# Reading a minibinder's interface with a DUF6908 protein

The target is a DUF6908 domain-containing protein from Halobacteria: MKLEAVQQILEEEGTSIEEMEVNESYSYDGGEAFNDLSIEKVYDNVLSVEQHYTQRMDRMSDPEVRFDVSDPDNWMPIEYRQDPGLYRRDEEDGLEMDDFLKTWDKNLQNQFPAEEVTGGDER

The starting design is a 71-residue minibinder: QRLYFDEETFREYLENPAAFYEFLGEAMFSEDPEDRRLGELIAIYRMYLRQGGDEEEAERALAEIREILRR

Structure prediction before any mutation:
């Protein structure tokens, strides 16, 4: 399992999970209709994918999922955040959320088509 | 502990995020697999209500939610 929407965006940016450096990030404006999307390599082998919105000047995760991407073809979800108060982590066994992730991925592909959202040399 | 939802109650919960997210977290990550499935389905349906998306997937999620709650 992996988020194809994200993999396609990284490919259009000319990079990959393996090529990204720690703290390298890409952000995309969702416009009026969608939450914003952020993709960040937060540690070696850990990728953060987050949709977020602003509420009273606070950035709110809706959601953020961090994946162990040691296998770039099989991402293991290890952290889930849904602000204002939902947080779970399981780095050993991963989180059971495959149907959610499949639906989220389909939605992200429609909301952020890689060819339309990439503007060349963004970071 | 069965979770009672109809569409009106569900929409009211989406407008009261503190109470709803505490409930969602208990369901999605419960030791009970039926509760985990319910929480996952609710999270899927919420994505549709907030941002739109695949209507067919949302309707399947809602139908399965209603099925679980009937038991």
């Amino acid at each position: 399992m992996k988020l194809e929407a994200v993999q396609q965006i990284l490919e259009e940016e000319g990079t990959s999970i393996e090529e990204m450096e720690v703290n390298e990030s890409y952000s995309y404006d969702g416009g009026e209709a969608f939450n914003d999307l952020s993709i960040e390599k937060v540690y070696d082998n850990v990728l953060s994918v987050e949709q977020h919105y602003t509420q009273r000047m606070d950035r709110m995760s809706d959601p953020e999922v961090r994946f162990d991407v040691s296998d770039p073809d099989n991402w293991m979800p290890i952290e889930y955040r849904q602000d204002p108060g939902l947080y779970r982590r399981d780095e050993e066994d991963g989180l059971e959320m495959d149907d959610f992730l499949k639906t989220w991925d389909k939605n992200l592909q429609n909301q952020f088509p890689a060819e339309e959202v990439t503007g060349g040399d963004e970071r | 502990q069965r979770l009672y939802f109809d569409e009106e109650t569900f929409r009211e919960y989406l407008e009261n995020p503190a109470a709803f997210y505490e409930f969602l977290g208990e369901a999605m990550f419960s030791e009970d697999p039926e509760d985990r499935r319910l929480g996952e389905l609710i999270a899927i349906y919420r994505m549709y209500l907030r941002q739109g998306g695949d209507e067919e997937e949302a309707e399947r999620a809602l139908a399965e939610i209603r099925e679980i709650l009937r038991r």

The site on the target combines a helical face carrying F100, T103 and W104 with strand residues Y80, L86 and R88 and a loop around P84. Acidic D62, E96 and D99 and polar N107 and Q111 accompany these largely nonpolar surfaces. The binder faces them mainly with its second and third helices.

All structures and outcomes here are computed predictions rather than laboratory measurements. Each mutant is made from, and compared with, the best design so far, called the reference.

## 1. M47→L

Q: How does M47→L affect the thermodynamic favourability of binding?

A: It is predicted to go down. Binder M47, on helix 3, rests against target F100, T103 and W104. Leucine keeps the aromatic contacts but loses T103, perhaps because its shorter, branched side chain fits less well in this reference.

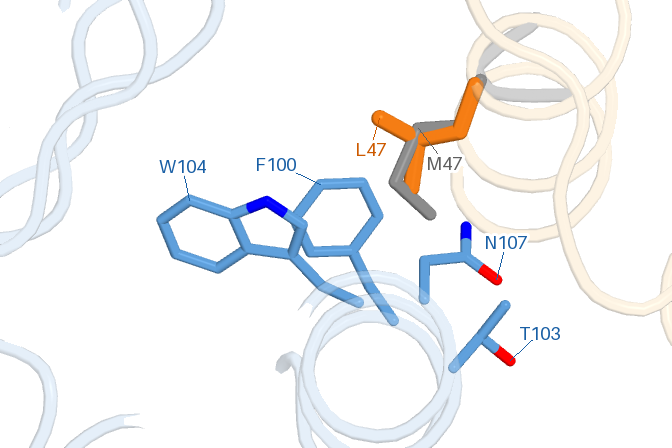
M47→L, with the old side chain in gray, the new one in orange, and target F100, T103, W104 and N107 in blue. These views use one predicted model apiece and draw its polar contacts as dashes; the text follows the consensus of the predictions, so the two can differ.

## 2. M47→D/E57→Q

Q: Before M47→D/E57→Q goes on the order sheet, does it hurt binding?

A: Yes, predicted binding suffers greatly, and the binder cannot be placed reliably. Aspartate brings a charge to where methionine meets target F100 and W104, while glutamine removes the helix 4 charge that pairs with target K106. Either could be costly.

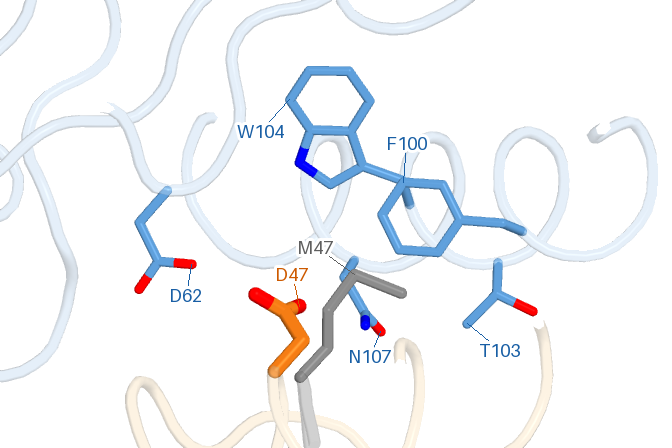
M47→D beside target D62, F100, T103, W104 and N107.

## 3. D54→N

Q: If D54→N is made, does binding suffer?

A: Yes, it is expected to. Binder D54, in a loop, grazes target K106 and N107, whereas asparagine grazes only N107. Binder M28 also loses contact with target Y80. Weaker attraction to the lysine may contribute, though such faint contacts explain little.

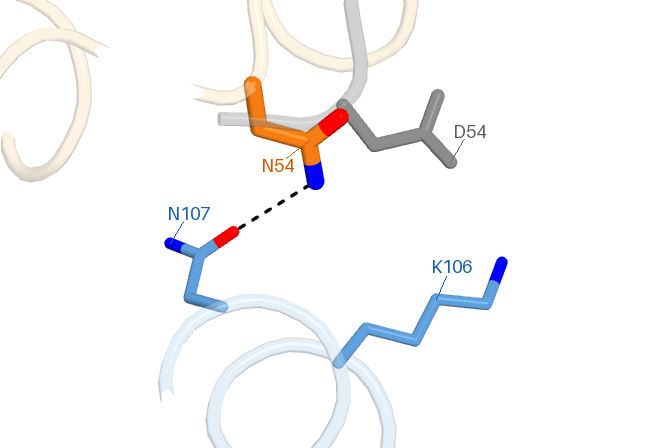
D54→N beside target K106 and N107.

## 4. E40→H

Q: Does the E40→H mutant lose grip on the target?

A: Yes, its modelled grip loosens. Binder E40, on helix 3, hydrogen-bonds to the backbone of target D98, D99 and F100. Histidine bonds to the backbone of target E96 instead. A carboxylate suits the exposed amide groups at the start of a helix, which probably outweighs repulsion from target D99.

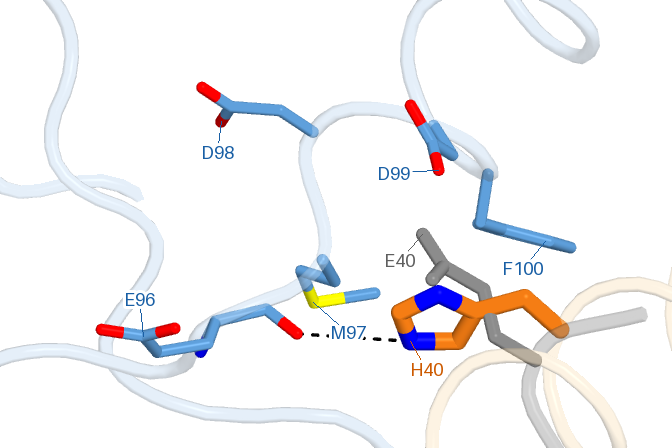
E40→H beside target residues E96 through F100.

## 5. A43→D/I44→L

Q: Briefly, what does A43→D/I44→L do to binding?

A: It severely impairs predicted binding, leaving no dependable bound arrangement. On the reference's helix 3, A43 touches target F100, and I44 touches target D99, F100 and T103. Burying an acid beside the ring is a plausible cause, but leucine's different branching may also matter.

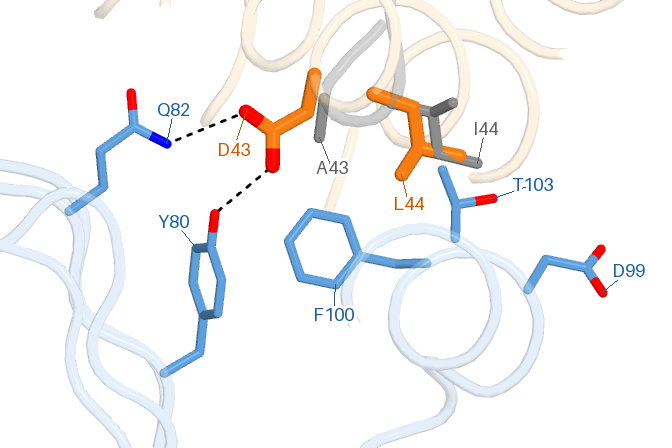
A43→D/I44→L beside target Y80, Q82, D99, F100 and T103.

## 6. R46→Y

Q: What happens to the favourability of binding with R46→Y?

A: It is predicted to rise, and this mutant becomes the reference. Binder R46, on helix 3, forms a salt bridge with target D62, while tyrosine has no lasting target contact. Elsewhere, the backbone of binder G25 gains a hydrogen bond to target R88, and binder Q51 lets go of target N35. The benefit may come indirectly, from a shift in how the binder sits.

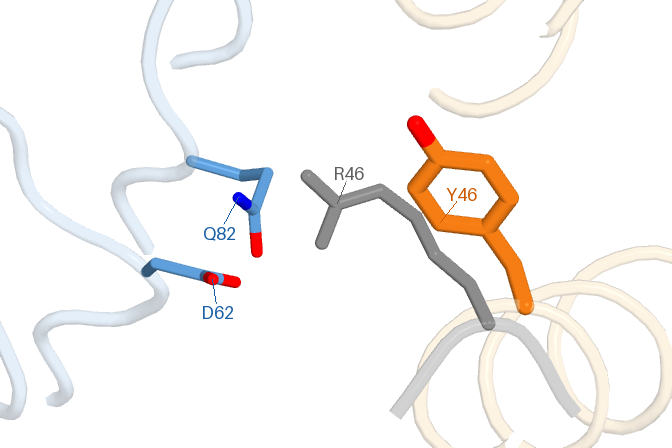
R46→Y beside target D62 and Q82.

## 7. Q51→Y

Q: Before we order Q51→Y, does it harm binding?

A: Yes, modelled binding suffers badly. Binder Q51, at the end of helix 3, only brushes the target's Q51, D62 and Q111, yet with tyrosine the complex becomes uncertain. The rigid ring may be too bulky for this polar spot.

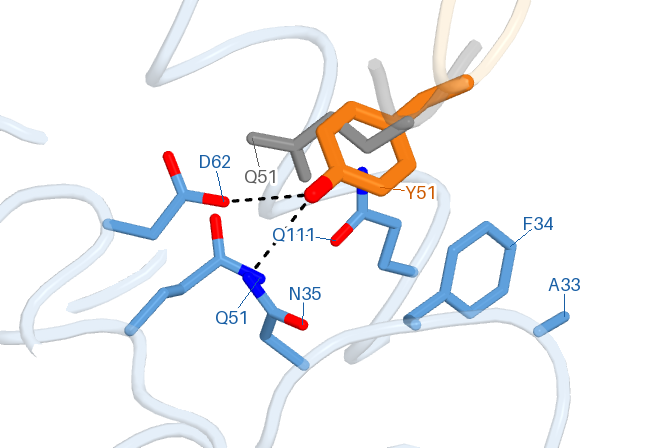
Binder Q51→Y beside target F34, N35, Q51, D62 and Q111.

## 8. P17→V/A43→M

Q: If P17→V/A43→M is made, does binding weaken?

A: Yes, according to the prediction. On helix 2, valine loses the proline's contact with target P84. Binder M43 reaches beyond target F100 to Y80 and L86, but binder M28 and L24 lose their respective contacts with those residues. New hydrogen bonds from binder Q51 do not compensate, and neither substitution can be blamed alone.

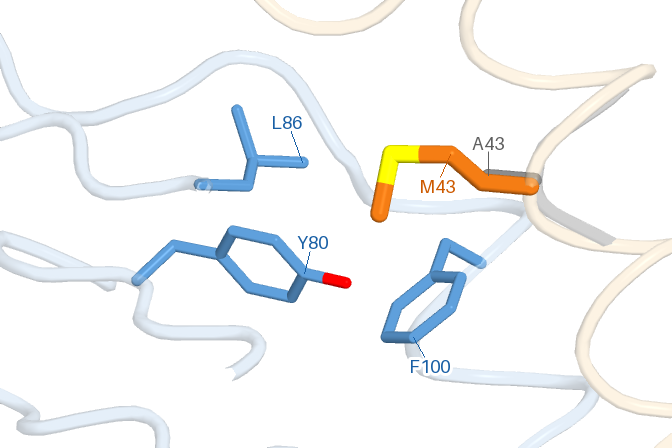
A43→M beside target Y80, L86 and F100.

## 9. I44→H

Q: In short, how does I44→H affect binding?

A: It sharply impairs computed binding, and no trustworthy placement emerges. Binder I44 lies against target D99, F100 and T103, where a flat, polar imidazole is probably a poor replacement for branched hydrocarbon.

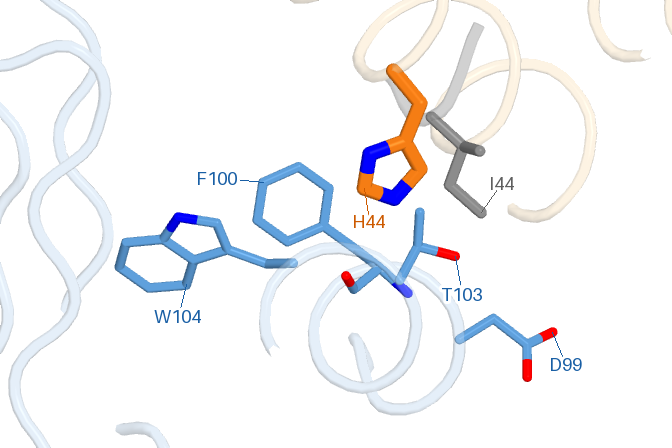
I44→H beside target D99, F100, T103 and W104.

## 10. A43→R

Q: How does the favourability of binding respond to A43→R?

A: It falls steeply in the prediction, and the binder's position becomes unclear. Binder A43 tucks a methyl group against target F100. Arginine likely brings too much length and charge to that nonpolar space.

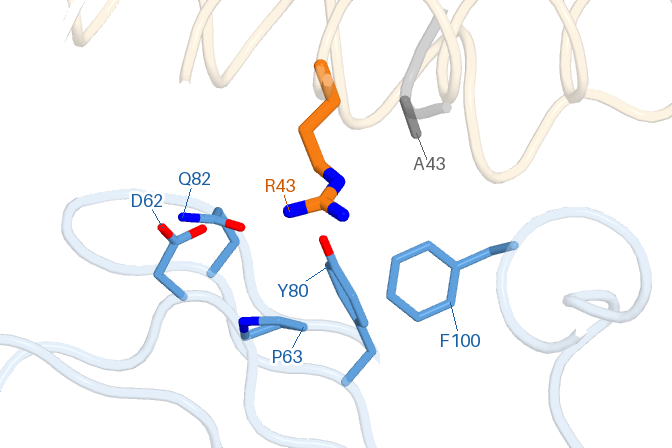
A43→R beside target D62, P63, Y80, Q82 and F100.

## 11. A27→I

Q: Before A27→I is ordered, does it hurt binding?

A: No, it is predicted to help, and it joins R46→Y in the reference. Neither side chain at this helix 2 position consistently touches the target. However, binder A18, M28 and R36 gain packing against target P84, M97 and E96, respectively. Isoleucine may adjust how the binder's helices settle.

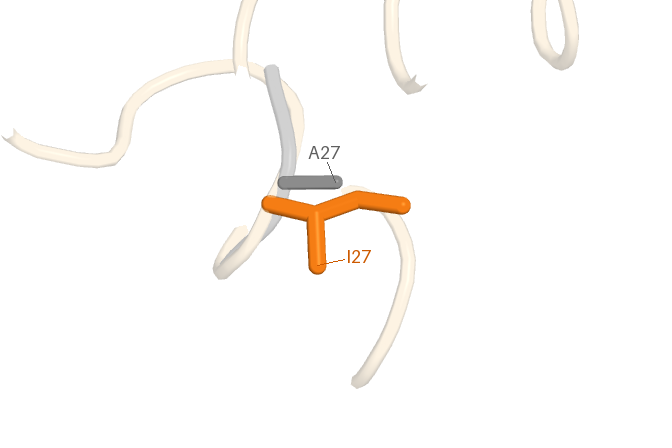
A27→I, with no target residue close enough to be drawn.

## 12. G25→N

Q: If G25→N is introduced, does binding suffer?

A: Yes, computed binding weakens. On helix 2, asparagine touches target L86 but gives up glycine's backbone hydrogen bond to target R88. Binder A18, M28 and F29 also lose contacts, suggesting that a side chain here disturbs the helix's close approach.

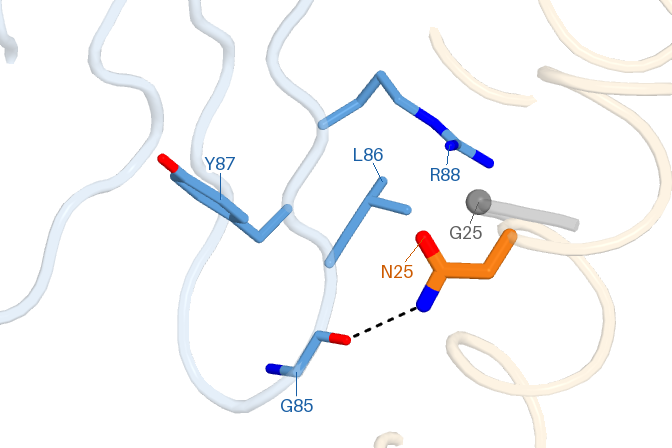
G25→N beside target G85, L86, Y87 and R88.

## 13. F23→A/M47→L

Q: Does the F23→A/M47→L mutant lose its grip?

A: No, its predicted grip tightens, and both substitutions enter the reference. Binder position 23, on helix 2, has no persistent target contact before or after. This time binder L47 keeps target T103 along with F100 and W104, and binder Q51 and G52 gain hydrogen bonds to target N107, although some other contacts lapse.

Leucine alone is unfavourable in the starting design, so its fit may depend on F23→A or on the substitutions already adopted. This pair does not reveal which member supplies the gain.

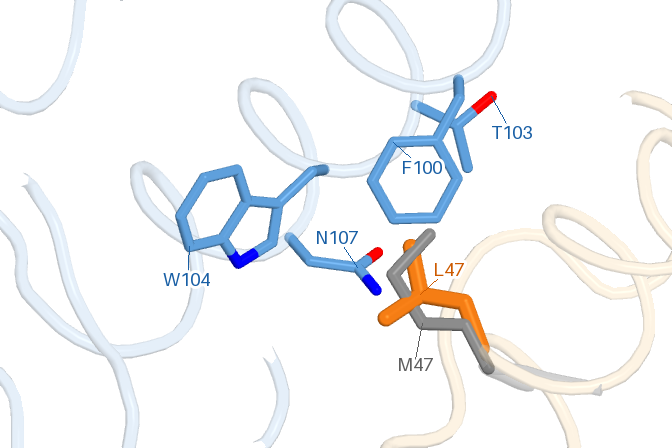
M47→L beside target F100, T103, W104 and N107.

## 14. F5→I

Q: Briefly, what does F5→I mean for binding?

A: It has essentially no predicted effect, so the reference keeps F5. Neither residue at this binder loop position engages the target steadily.

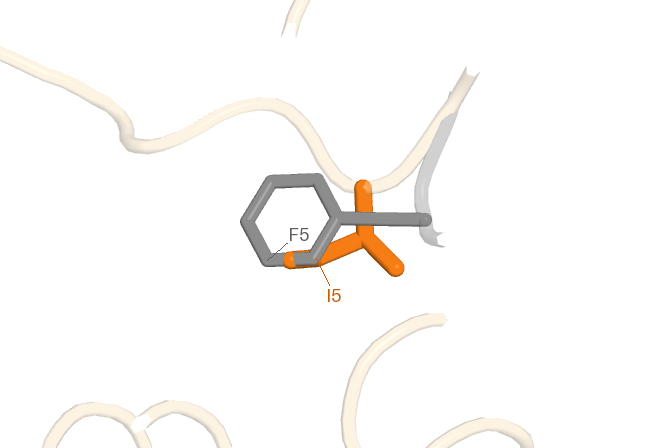
F5→I, with no target residue near enough to show.

## 15. G52→R

Q: How is the favourability of binding affected by G52→R?

A: It is computed to drop. Binder G52, in the loop after helix 3, bonds through its backbone to target N107. Arginine loses that bond and merely skims target A33, F34 and Q111. Binder D54 gains links to target K106 and N107, but glycine's flexibility may be worth more.

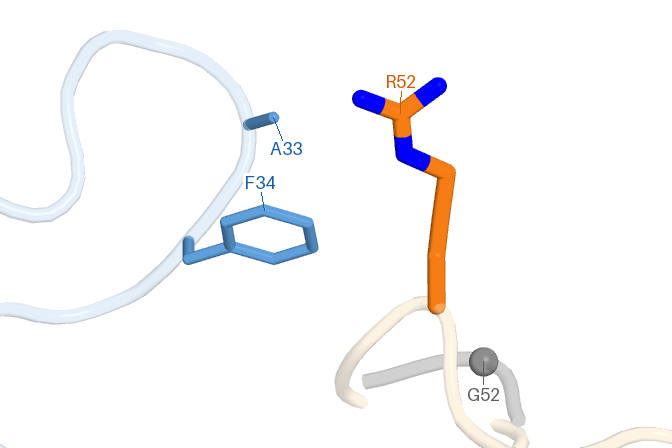
G52→R beside target A33 and F34.

## 16. F20→M/G25→N

Q: Before we order F20→M/G25→N, does it hurt binding?

A: Yes, predicted binding suffers. Binder position 20, on helix 2, makes no stable target contact either way. Binder N25 bonds to the backbone of target G85 and Y87, but the bond to target R88 again disappears. This echoes G25→N alone, though F20→M may contribute.

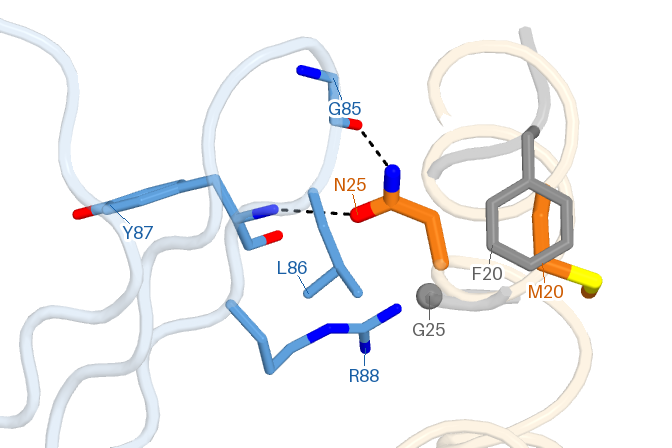
F20→M/G25→N with target G85, L86, Y87 and R88.

## 17. Y21→N

Q: If Y21→N is made, does binding suffer?

A: Yes, the predicted loss is large. Binder Y21, on helix 2, spreads across target Q82, P84, G85 and L86. Asparagine hydrogen-bonds to the backbone of target Q82, D83 and P84 but no longer packs against P84 or G85. Those bonds apparently cannot replace the ring's broad surface.

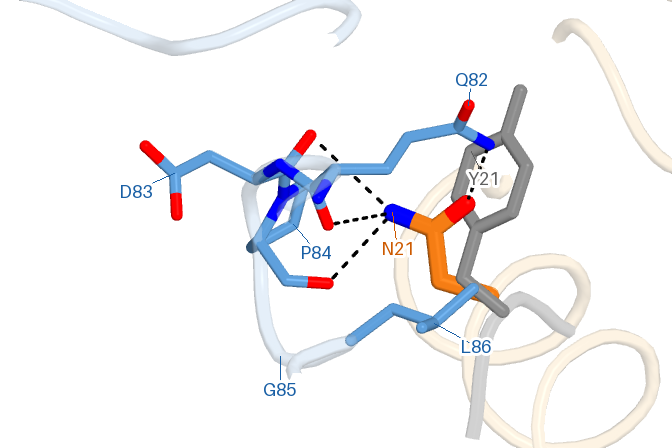
Y21→N beside target residues Q82 through L86.

## 18. Y21→V

Q: Does Y21→V loosen the binder's grip?

A: Yes, the modelled grip loosens greatly. Valine still meets target Q82 and L86 but misses P84 and G85, and binder P17 and A18 lose target P84 too. Hydrophobicity without tyrosine's reach seems insufficient.

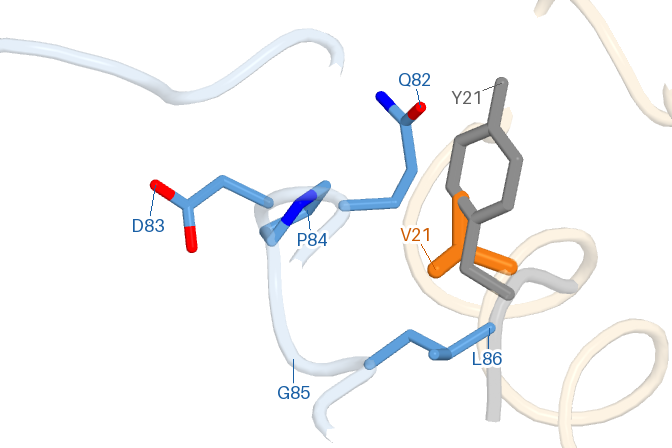
Y21→V beside target residues Q82 through L86.

## What this target wants

The best design is mutant 13, which carries F23→A/A27→I/R46→Y/M47→L and is predicted to bind far better than the start: QRLYFDEETFREYLENPAAFYEALGEIMFSEDPEDRRLGELIAIYYLYLRQGGDEEEAERALAEIREILRR

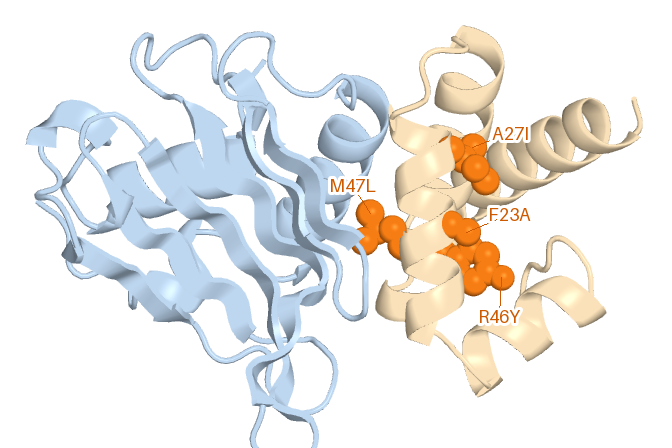
The final complex, with the target in pale blue, the binder in pale orange and the side chains that differ from the start as orange spheres.

The predictions favor a broad aromatic side chain at binder position 21, covering the target's P84 loop, and glycine at 25, beside target R88. Binder L24, M28 and F29 extend this surface over target L86 and Y80. Around target F100, the favored binder residues are nonpolar: small A43, branched I44, and methionine or leucine at 47, depending on the surrounding sequence.

Among polar contacts, the predictions favor binder E40 against the backbone of target D98 to F100, and binder Q51 and G52 beside target N107. Binder R36, R37, R50 and E57 form salt bridges with target E96, D99, D62 and K106, respectively, though none is tested alone. The bridge from binder R46 is dispensable, and positions without direct contact, such as 27, can still matter.

In the binder, the predictions argue against charged or polar side chains at 43, 44 and 47, added bulk at 25, 51 and 52, histidine at 40, asparagine at 54, and a small replacement for Y21.